# Shaping a nanobody interface along a strand of HypA

A tyrosine stands out from a β-strand of the target, the hydrogenase maturation factor HypA from Mucispirillum. That strand and a neighbouring helix formed the site for the nanobody examined here. All structures and changes in binding were computed by a model, and none was measured.

Target sequence: MHETGIAQSILDIALKTAEENGAKKINNVGVRIGKMSAVDEASLRFAFDALKAGTIAENSEFEYMEVALTGRCEECGNESELDGYFVLCPKCSSGRVKILTGSELEVAYIDVD

Starting nanobody: QVQLVESGGGSVQAGGSLRLSCAASGRTSSLLMMAWFRQAPGKERENVAVIILIGGTTYYAESVKGRFTISRDNAKNTVYLQMNSLKPEDTAVYYCAAAHGIWLSRPSPEDYAYWGQGTQVTVSS

Predicted complex (target, then binder):
């Protein structure tokens, strides 16, 4: 996925939500992006800023909310923050870890007039 | 700073009705969402109903759909929950919650910045 395509999807969702609710202006768009999504924040922000021109989101602020990669070990039950691509339980070294968070790619909220 | 005060709770027999009120005060003009949550003994707090204040769009938990109605009084910054055809499993503490944004991901308690103290609803057989 390219950040431009992700930014367009975010903007489309924000505009649709605002329209469905009779909003006149979007002030903020908050996105929840998991650490495993491999999204570059600066690139996403740049693309969103370019795409929002001429829309009711044109003067909106973009809030990037990174979600940590977390998991639960299926061997010992430990829940912890995990480090990137190395999905091993930090307590018992098991590779059997269920991912709980860190794959999010979503519009979390909008703030509108 | 927003304060929320619930009222209207009480005891009622199964099949009865109650109307809860949530009065918002303080910096209320920027609120965009209000919701009712409930928590039964030994259970986690769950969303019951949501209203998006600028457009009036509503959402309901499946367990209350068709029986409960969320609404608002524009002049008074007050949100209501009309609860009809009450069942014993509706017994819980009901909480009013509010947020400054329209939260899209799901009705999670973490998405609401302001909470009331709660009002008890008890439904007997």
């Amino acid at each position: 996925m390219h950040e431009t395509g992700i930014a367009q999807s975010i903007l489309d969702i924000a505009l649709k939500t605002a329209e469905e609710n009779g909003a006149k202006k979007i002030n903020n768009v908050g996105v929840r992006i998991g650490k495993m999504s491999a999204v570059d924040e600066a690139s996403l922000r740049f693309a969103f800023d370019a795409l929002k021109a001429g829309t009711i989101a044109e003067n909106s602020e973009f809030e990037y909310m990174e979600v940590a990669l977390t998991g639960r070990c299926e061997e010992c039950g430990n829940e912890s923050e995990l480090d990137g691509y190395f999905v091993l339980c930090p307590k018992c070294s098991s590779g059997r870890v269920k991912i709980l968070t860190g794959s999010e790619l979503e519009v979390a909220y909008i703030d509108v007039d | 700073q927003v304060q929320l005060v619930e009222s209207g709770g009480g005891s009622v027999q199964a099949g009865g009705s109650l109307r809860l009120s949530c009065a918002a005060s303080g910096r209320t003009s920027s609120l965009l969402m209000m919701a009712w949550f409930r928590q039964a003994p030994g259970k986690e707090r769950e969303n019951v109903a949501v209203i998006i204040l600028i457009g009036g769009t509503t959402y309901y938990a499946e367990s209350v759909k068709g029986r409960f109605t969320i609404s608002r009084d524009n002049a008074k910054n007050t949100v209501y929950l009309q609860m009809n055809s009450l069942k014993p499993e509706d017994t819980a503490v009901y909480y009013c919650a509010a947020a400054h944004g329209i939260w899209l991901s799901r009705p999670s308690p973490e998405d609401y910045a302001y909470w009331g103290q709660g009002t008890q609803v008890t439904v007997s057989s």

Numbering runs sequentially along each chain and follows no antibody scheme. Initially, the binder's CDR3 loop lay along the strand, its Ile102 and Leu104 forming backbone hydrogen bonds with target Ile110 and Ala108, respectively. CDR2 met the helix at target Asn21, and CDR1 covered the strand's end.

## CDR2 at the helix and CDR3 on the strand

The first variant changed binder Ile52, which rested against target Asn21, to His, and Gly101, which grazed target Tyr109 and Ile110, to Ile. The pair appeared highly beneficial to predicted binding and became the current lead. Ile101 packed against Tyr109, plausibly burying ring surface that glycine could not, while His52 only brushed Asn21. Binder Ile102 gained contact with target Thr17, and Ser105 a backbone hydrogen bond with target Ala108, although some packing and a salt bridge to target Arg32 were lost. Neither mutation could be credited alone.

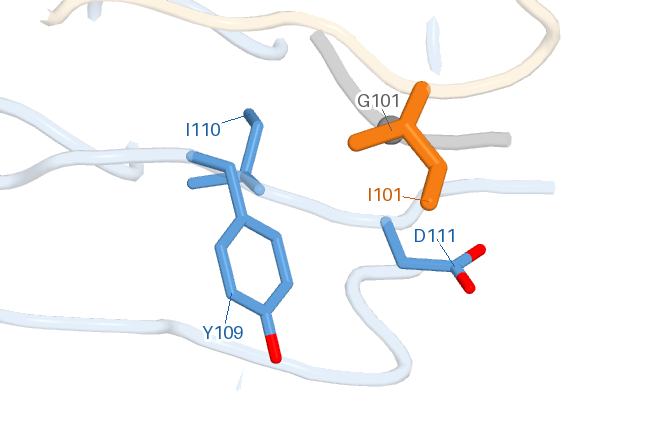
Gly101 to Ile beside target Tyr109, Ile110 and Asp111, with the old residue gray, the new orange and the target's residues blue. These views use one predicted model apiece and draw its polar contacts as dashes; only those that persist from model to model count as bonds in the text.

Next, binder His52, at the fringe of target Asn21, became Thr, and Ser105, bonded to target Ala108, became Gly. With both mutations, predicted binding came out about equal to that of the current lead, which was retained. Thr52 likewise skimmed Asn21, and Gly105 made no lasting contact. Added packing of binder Leu104 against target Ala108 and Tyr109 may have compensated.

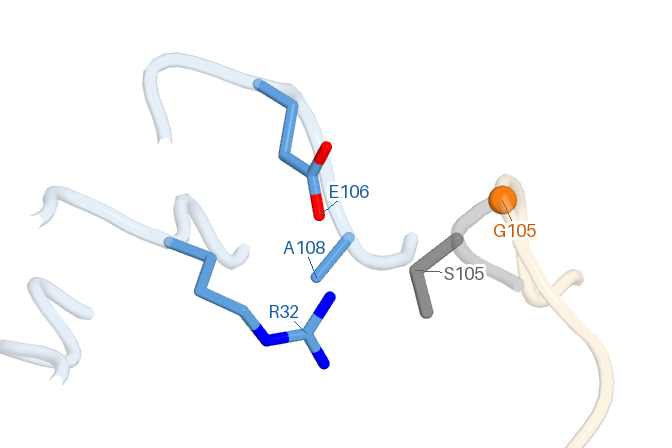
Ser105 to Gly near target Arg32, Glu106 and Ala108.

Binder His52 to Ser, beside target Asn21, was combined with Ile102 to Tyr, replacing a side chain that touched target Thr17, Asn21 and Ile110. The change badly hurt modelled binding, and the nanobody could not be placed reliably. Tyrosine may have been too bulky for the space between helix and strand, though Ser52 could have contributed.

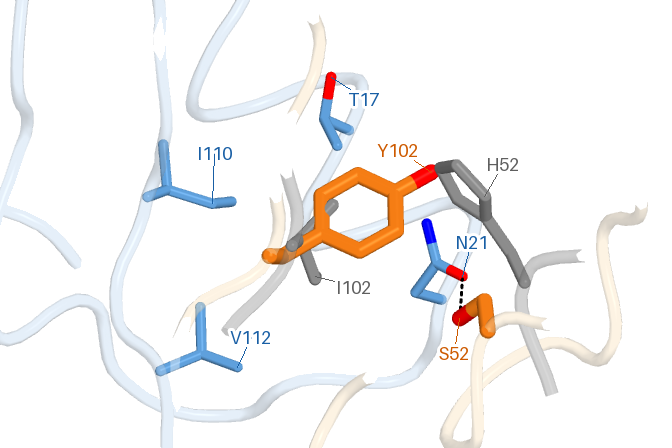
Ile102 to Tyr and His52 to Ser, with target Thr17, Asn21, Ile110 and Val112.

Binder Ile102, bridging that helix and strand, was then mutated alone to Asn. The predicted change in binding was a large decrease, with no dependable model of the complex. Since asparagine retains the backbone groups that bonded to target Ile110, the loss probably reflected a need for nonpolar packing.

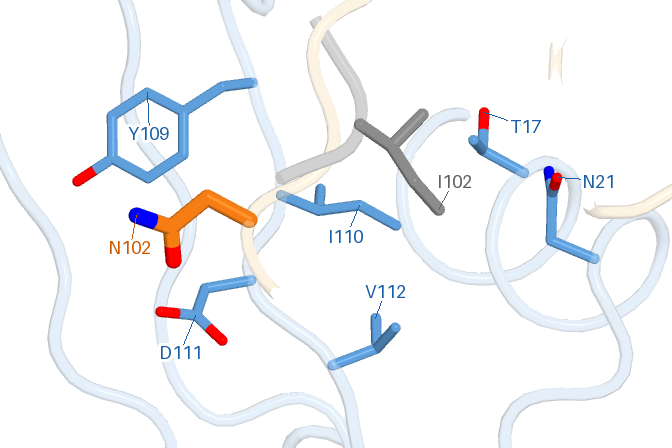
Ile102 to Asn, overlaid on the current lead's pose, among target Thr17, Asn21, Ile110 and Val112.

Another variant changed binder His52, near target Asn21, to Asp, and Ser105, against target Ala108, to Ala. Once these mutations were made, the binder was expected to grip far more loosely than the current lead, and its position became uncertain. Because Ser105 had been replaceable earlier, suspicion fell on the negative charge introduced near a helix bearing target Glu20, but alanine was not excluded.

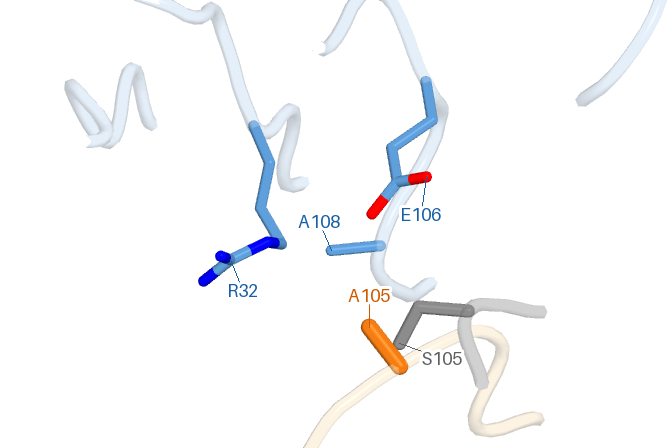
Ser105 to Ala beside target Arg32, Glu106 and Ala108.

## The strand and its flanking loops

Binder Leu32 to Tyr and Gly55 to Trp altered two marginal contacts, the former with target Val112 and the latter with target Glu20 and Asn21. Together they appeared severely detrimental to computed binding, and no credible arrangement emerged. Replacing glycine with tryptophan might have strained CDR2 or crowded the helix, although the two effects were not separated.

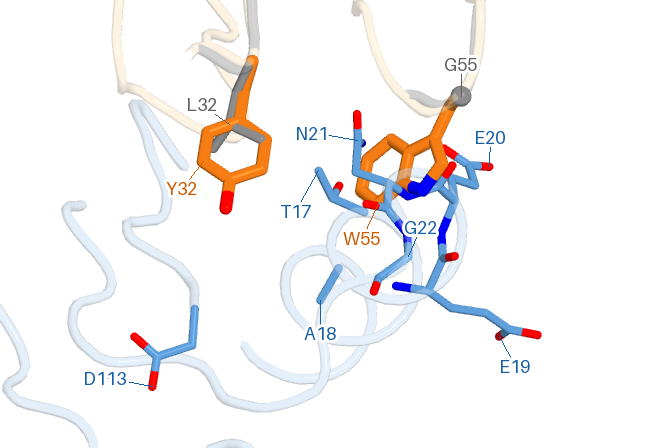
Leu32 to Tyr and Gly55 to Trp, overlaid on the current lead's pose, near target Glu20, Asn21 and Asp113.

Binder Leu32, grazing target Val112, was next changed to Gly, and Ile102, against target Thr17, Asn21 and Ile110, to Leu. With this pair, predicted binding came out much weaker than for the current lead, leaving no trustworthy contacts to inspect. The site may have preferred isoleucine's branching, or glycine may have loosened CDR1.

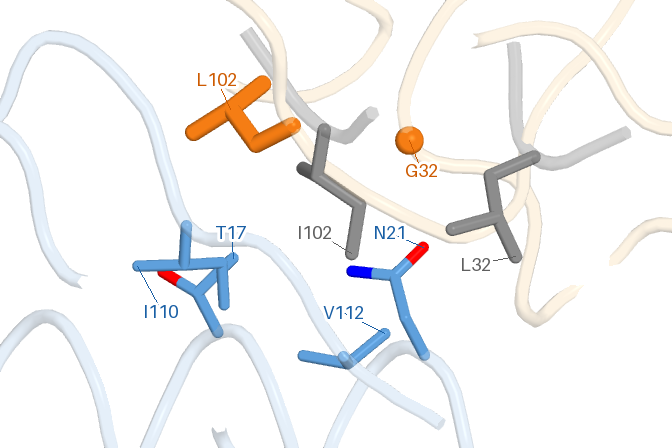
Ile102 to Leu and Leu32 to Gly, with target Thr17, Asn21, Ile110 and Val112.

Binder Trp103, lying against target Tyr109, became Phe, while Ser105, bonded to target Ala108, became Gly. The change helped modelled binding, and this variant became the current lead. Phe103 kept the Tyr109 contact, Gly105 let go of Ala108, and binder Gly55 gained a backbone hydrogen bond to target Asn21. The smaller ring and more flexible loop perhaps let the nanobody settle more favorably.

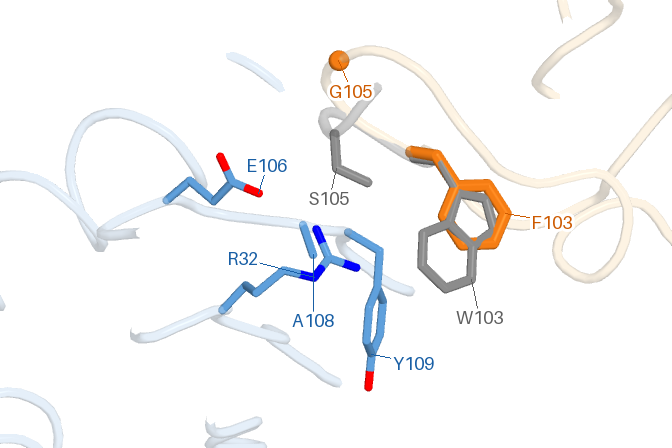
Trp103 to Phe and Ser105 to Gly near target Arg32, Glu106, Ala108 and Tyr109.

Binder Leu32, still scarcely reaching target Val112, was mutated alone to Trp. The computed effect on binding was an increase, and Trp32 was carried forward. Its indole packed against target Asn21, Ala23, Val112 and Asp113. Spanning the ends of both helix and strand apparently outweighed the lost contact between binder Ile102 and target Thr17.

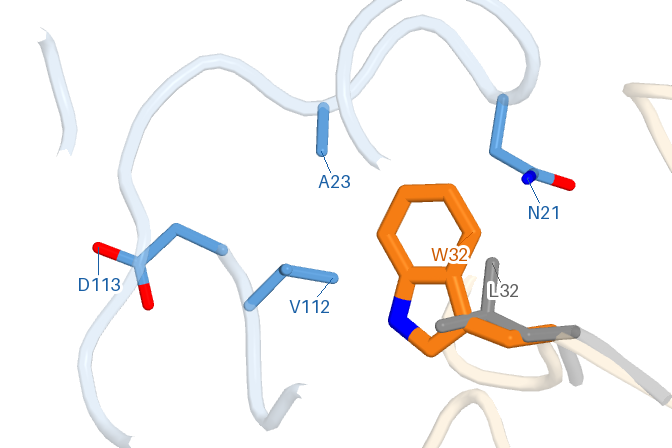
Leu32 to Trp among target Asn21, Ala23, Val112 and Asp113.

## Around target Asn21 and Tyr109

Binder His52 to Ile, at the edge of target Asn21, was paired with Ile102 to Leu, at a position now touching target Asn21, Ile110 and Val112. Once both were introduced, the binder was predicted to hold much more loosely than the current lead and had no well-defined placement. Altered branching at position 102 was again a possible cause, but position 52 could equally have been responsible.

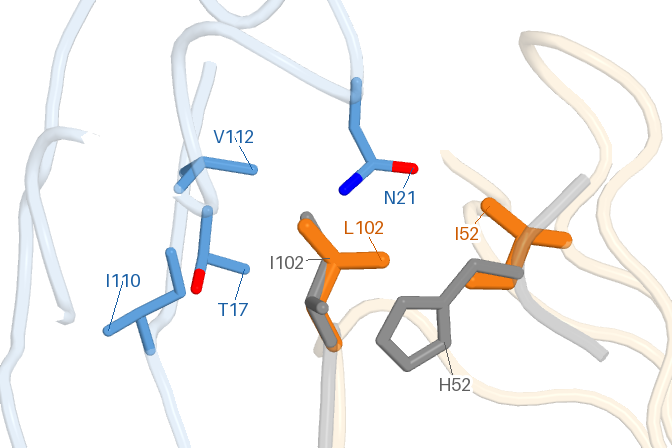
Ile102 to Leu and His52 to Ile, with target Thr17, Asn21, Ile110 and Val112.

Binder Ile54, which leaned on target Asn21, was shortened to Val. The mutation appeared inconsequential for predicted binding and was not adopted. Valine preserved the contact, suggesting that isoleucine's extra carbon contributed little.

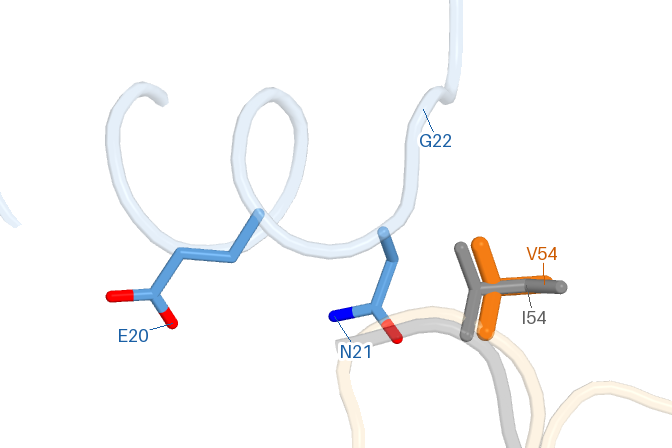
Ile54 to Val beside target Glu20, Asn21 and Gly22.

Binder Thr57, just reaching target Glu20, became Ile, and Phe103, against target Tyr109, became Gln. With these mutations, modelled binding came out far weaker than for the current lead. Ile57 packed against Glu20, but Gln103 only skimmed target Ala108 and Tyr109. Binder His52 replaced Gly55 in hydrogen bonding to target Asn21, and Leu104 gained contact with target Thr17 and Ala108. Lost aromatic packing seemed the likeliest cause, though it was not isolated.

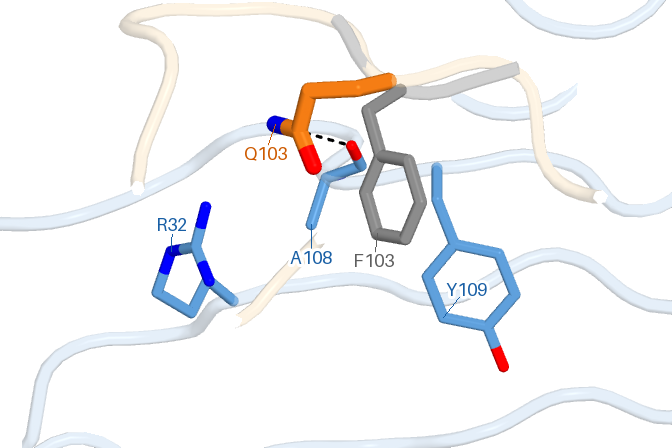
Phe103 to Gln near target Arg32, Ala108 and Tyr109.

Binder Ile101, touching target Tyr109 and Asp111, was exchanged for Leu. The change was neutral for computed binding, so the current lead stood. Leucine kept both contacts, although binder Leu104 lost its packing against Tyr109. Nonpolar bulk seemed to matter more here than exact branching.

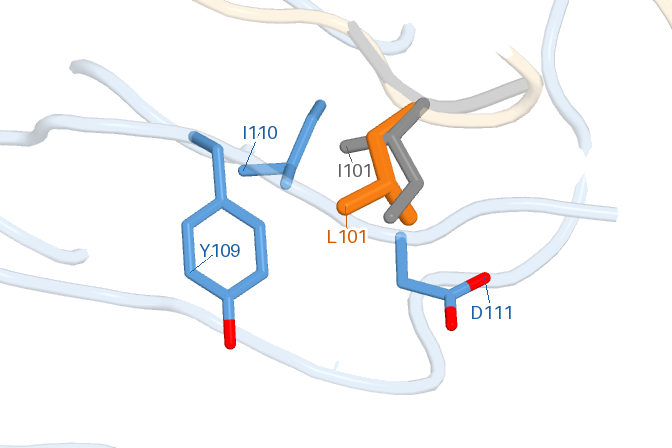
Ile101 to Leu beside target Tyr109, Ile110 and Asp111.

Binder His52, in slight contact with target Asn21, was then returned to Ile on its own. The predicted result was a large decrease in binding, without a reliable complex. This supported histidine's value and showed that the earlier pairing with Leu102 could have failed through Ile52 alone. The contacts did not explain the effect, since isoleucine had packed against Asn21 in the starting design.

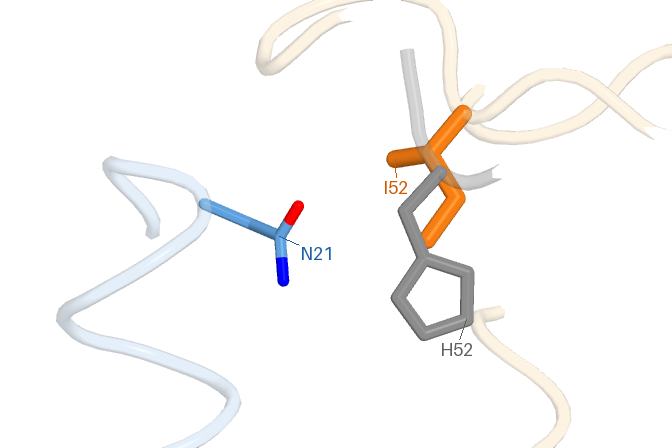
His52 to Ile beside target Asn21.

## The two ends of the strand

Binder Trp32, covering target Asn21, Ala23, Val112 and Asp113, became Tyr, while Leu104, against target Val107 and Tyr109, became Thr. Once so mutated, the binder was expected to grip far less tightly than the current lead, and no convincing orientation was found. Both replacements were smaller and more polar, so either could have removed important packing.

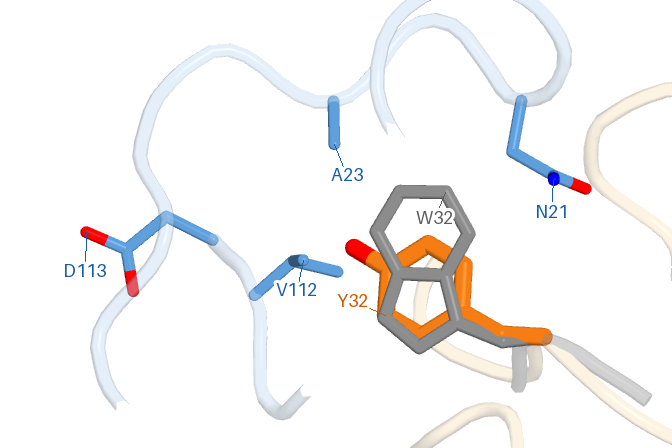
Trp32 to Tyr, overlaid on the current lead's pose, among target Asn21, Ala23, Val112 and Asp113.

Binder Phe103 to Tyr and Leu104 to Asn changed neighbours that both touched target Tyr109, the leucine also meeting target Val107. The pair appeared strongly detrimental to predicted binding, and the interface could not be modelled with confidence. Losing leucine's nonpolar surface would fit the Thr104 result, although the added hydroxyl at position 103 might also have interfered.

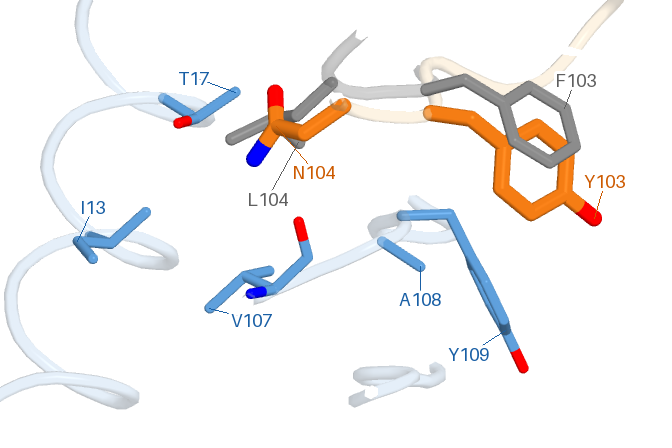
Leu104 to Asn and Phe103 to Tyr, overlaid on the current lead's pose, near target Ile13, Thr17, Val107, Ala108 and Tyr109.

## The interface as a whole

The best design carried Leu32 to Trp, Ile52 to His, Gly101 to Ile, Trp103 to Phe and Ser105 to Gly. It was predicted to bind far better than the starting nanobody, through a confidently modelled interface.

Final nanobody: QVQLVESGGGSVQAGGSLRLSCAASGRTSSLWMMAWFRQAPGKERENVAVIHLIGGTTYYAESVKGRFTISRDNAKNTVYLQMNSLKPEDTAVYYCAAAHIIFLGRPSPEDYAYWGQGTQVTVSS

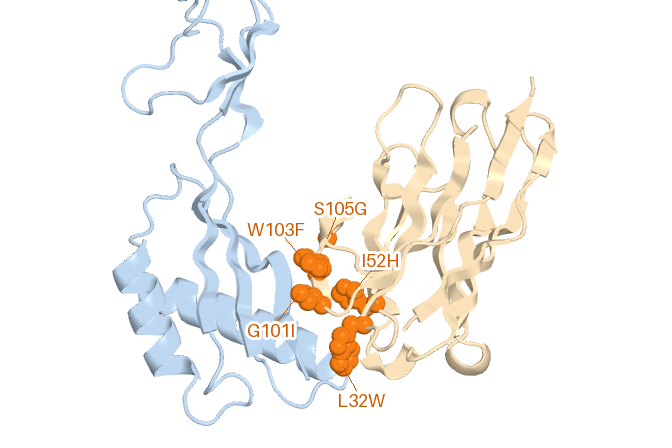
The final complex, with HypA pale blue, the nanobody pale orange and side chains that differ from the start as orange spheres.

The predictions favored a hydrophobic CDR3 paired with the target strand through backbone hydrogen bonds from positions 102 and 104. On the binder, this meant Ile or Leu at 101 and Phe at 103 against target Tyr109, Ile at 102 between helix and strand, and Leu at 104 beside target Val107. They also favored Trp at 32 to span the ends of helix and strand, and His over Ile at 52, whereas 54 accepted Ile or Val and 105 needed no side chain. The clearest things to avoid were Asn at 102 and a return to Ile at 52. Paired mutations argued more tentatively against other replacements at 102, polar side chains at 103 or 104, Asp at 52 and bulk at 55.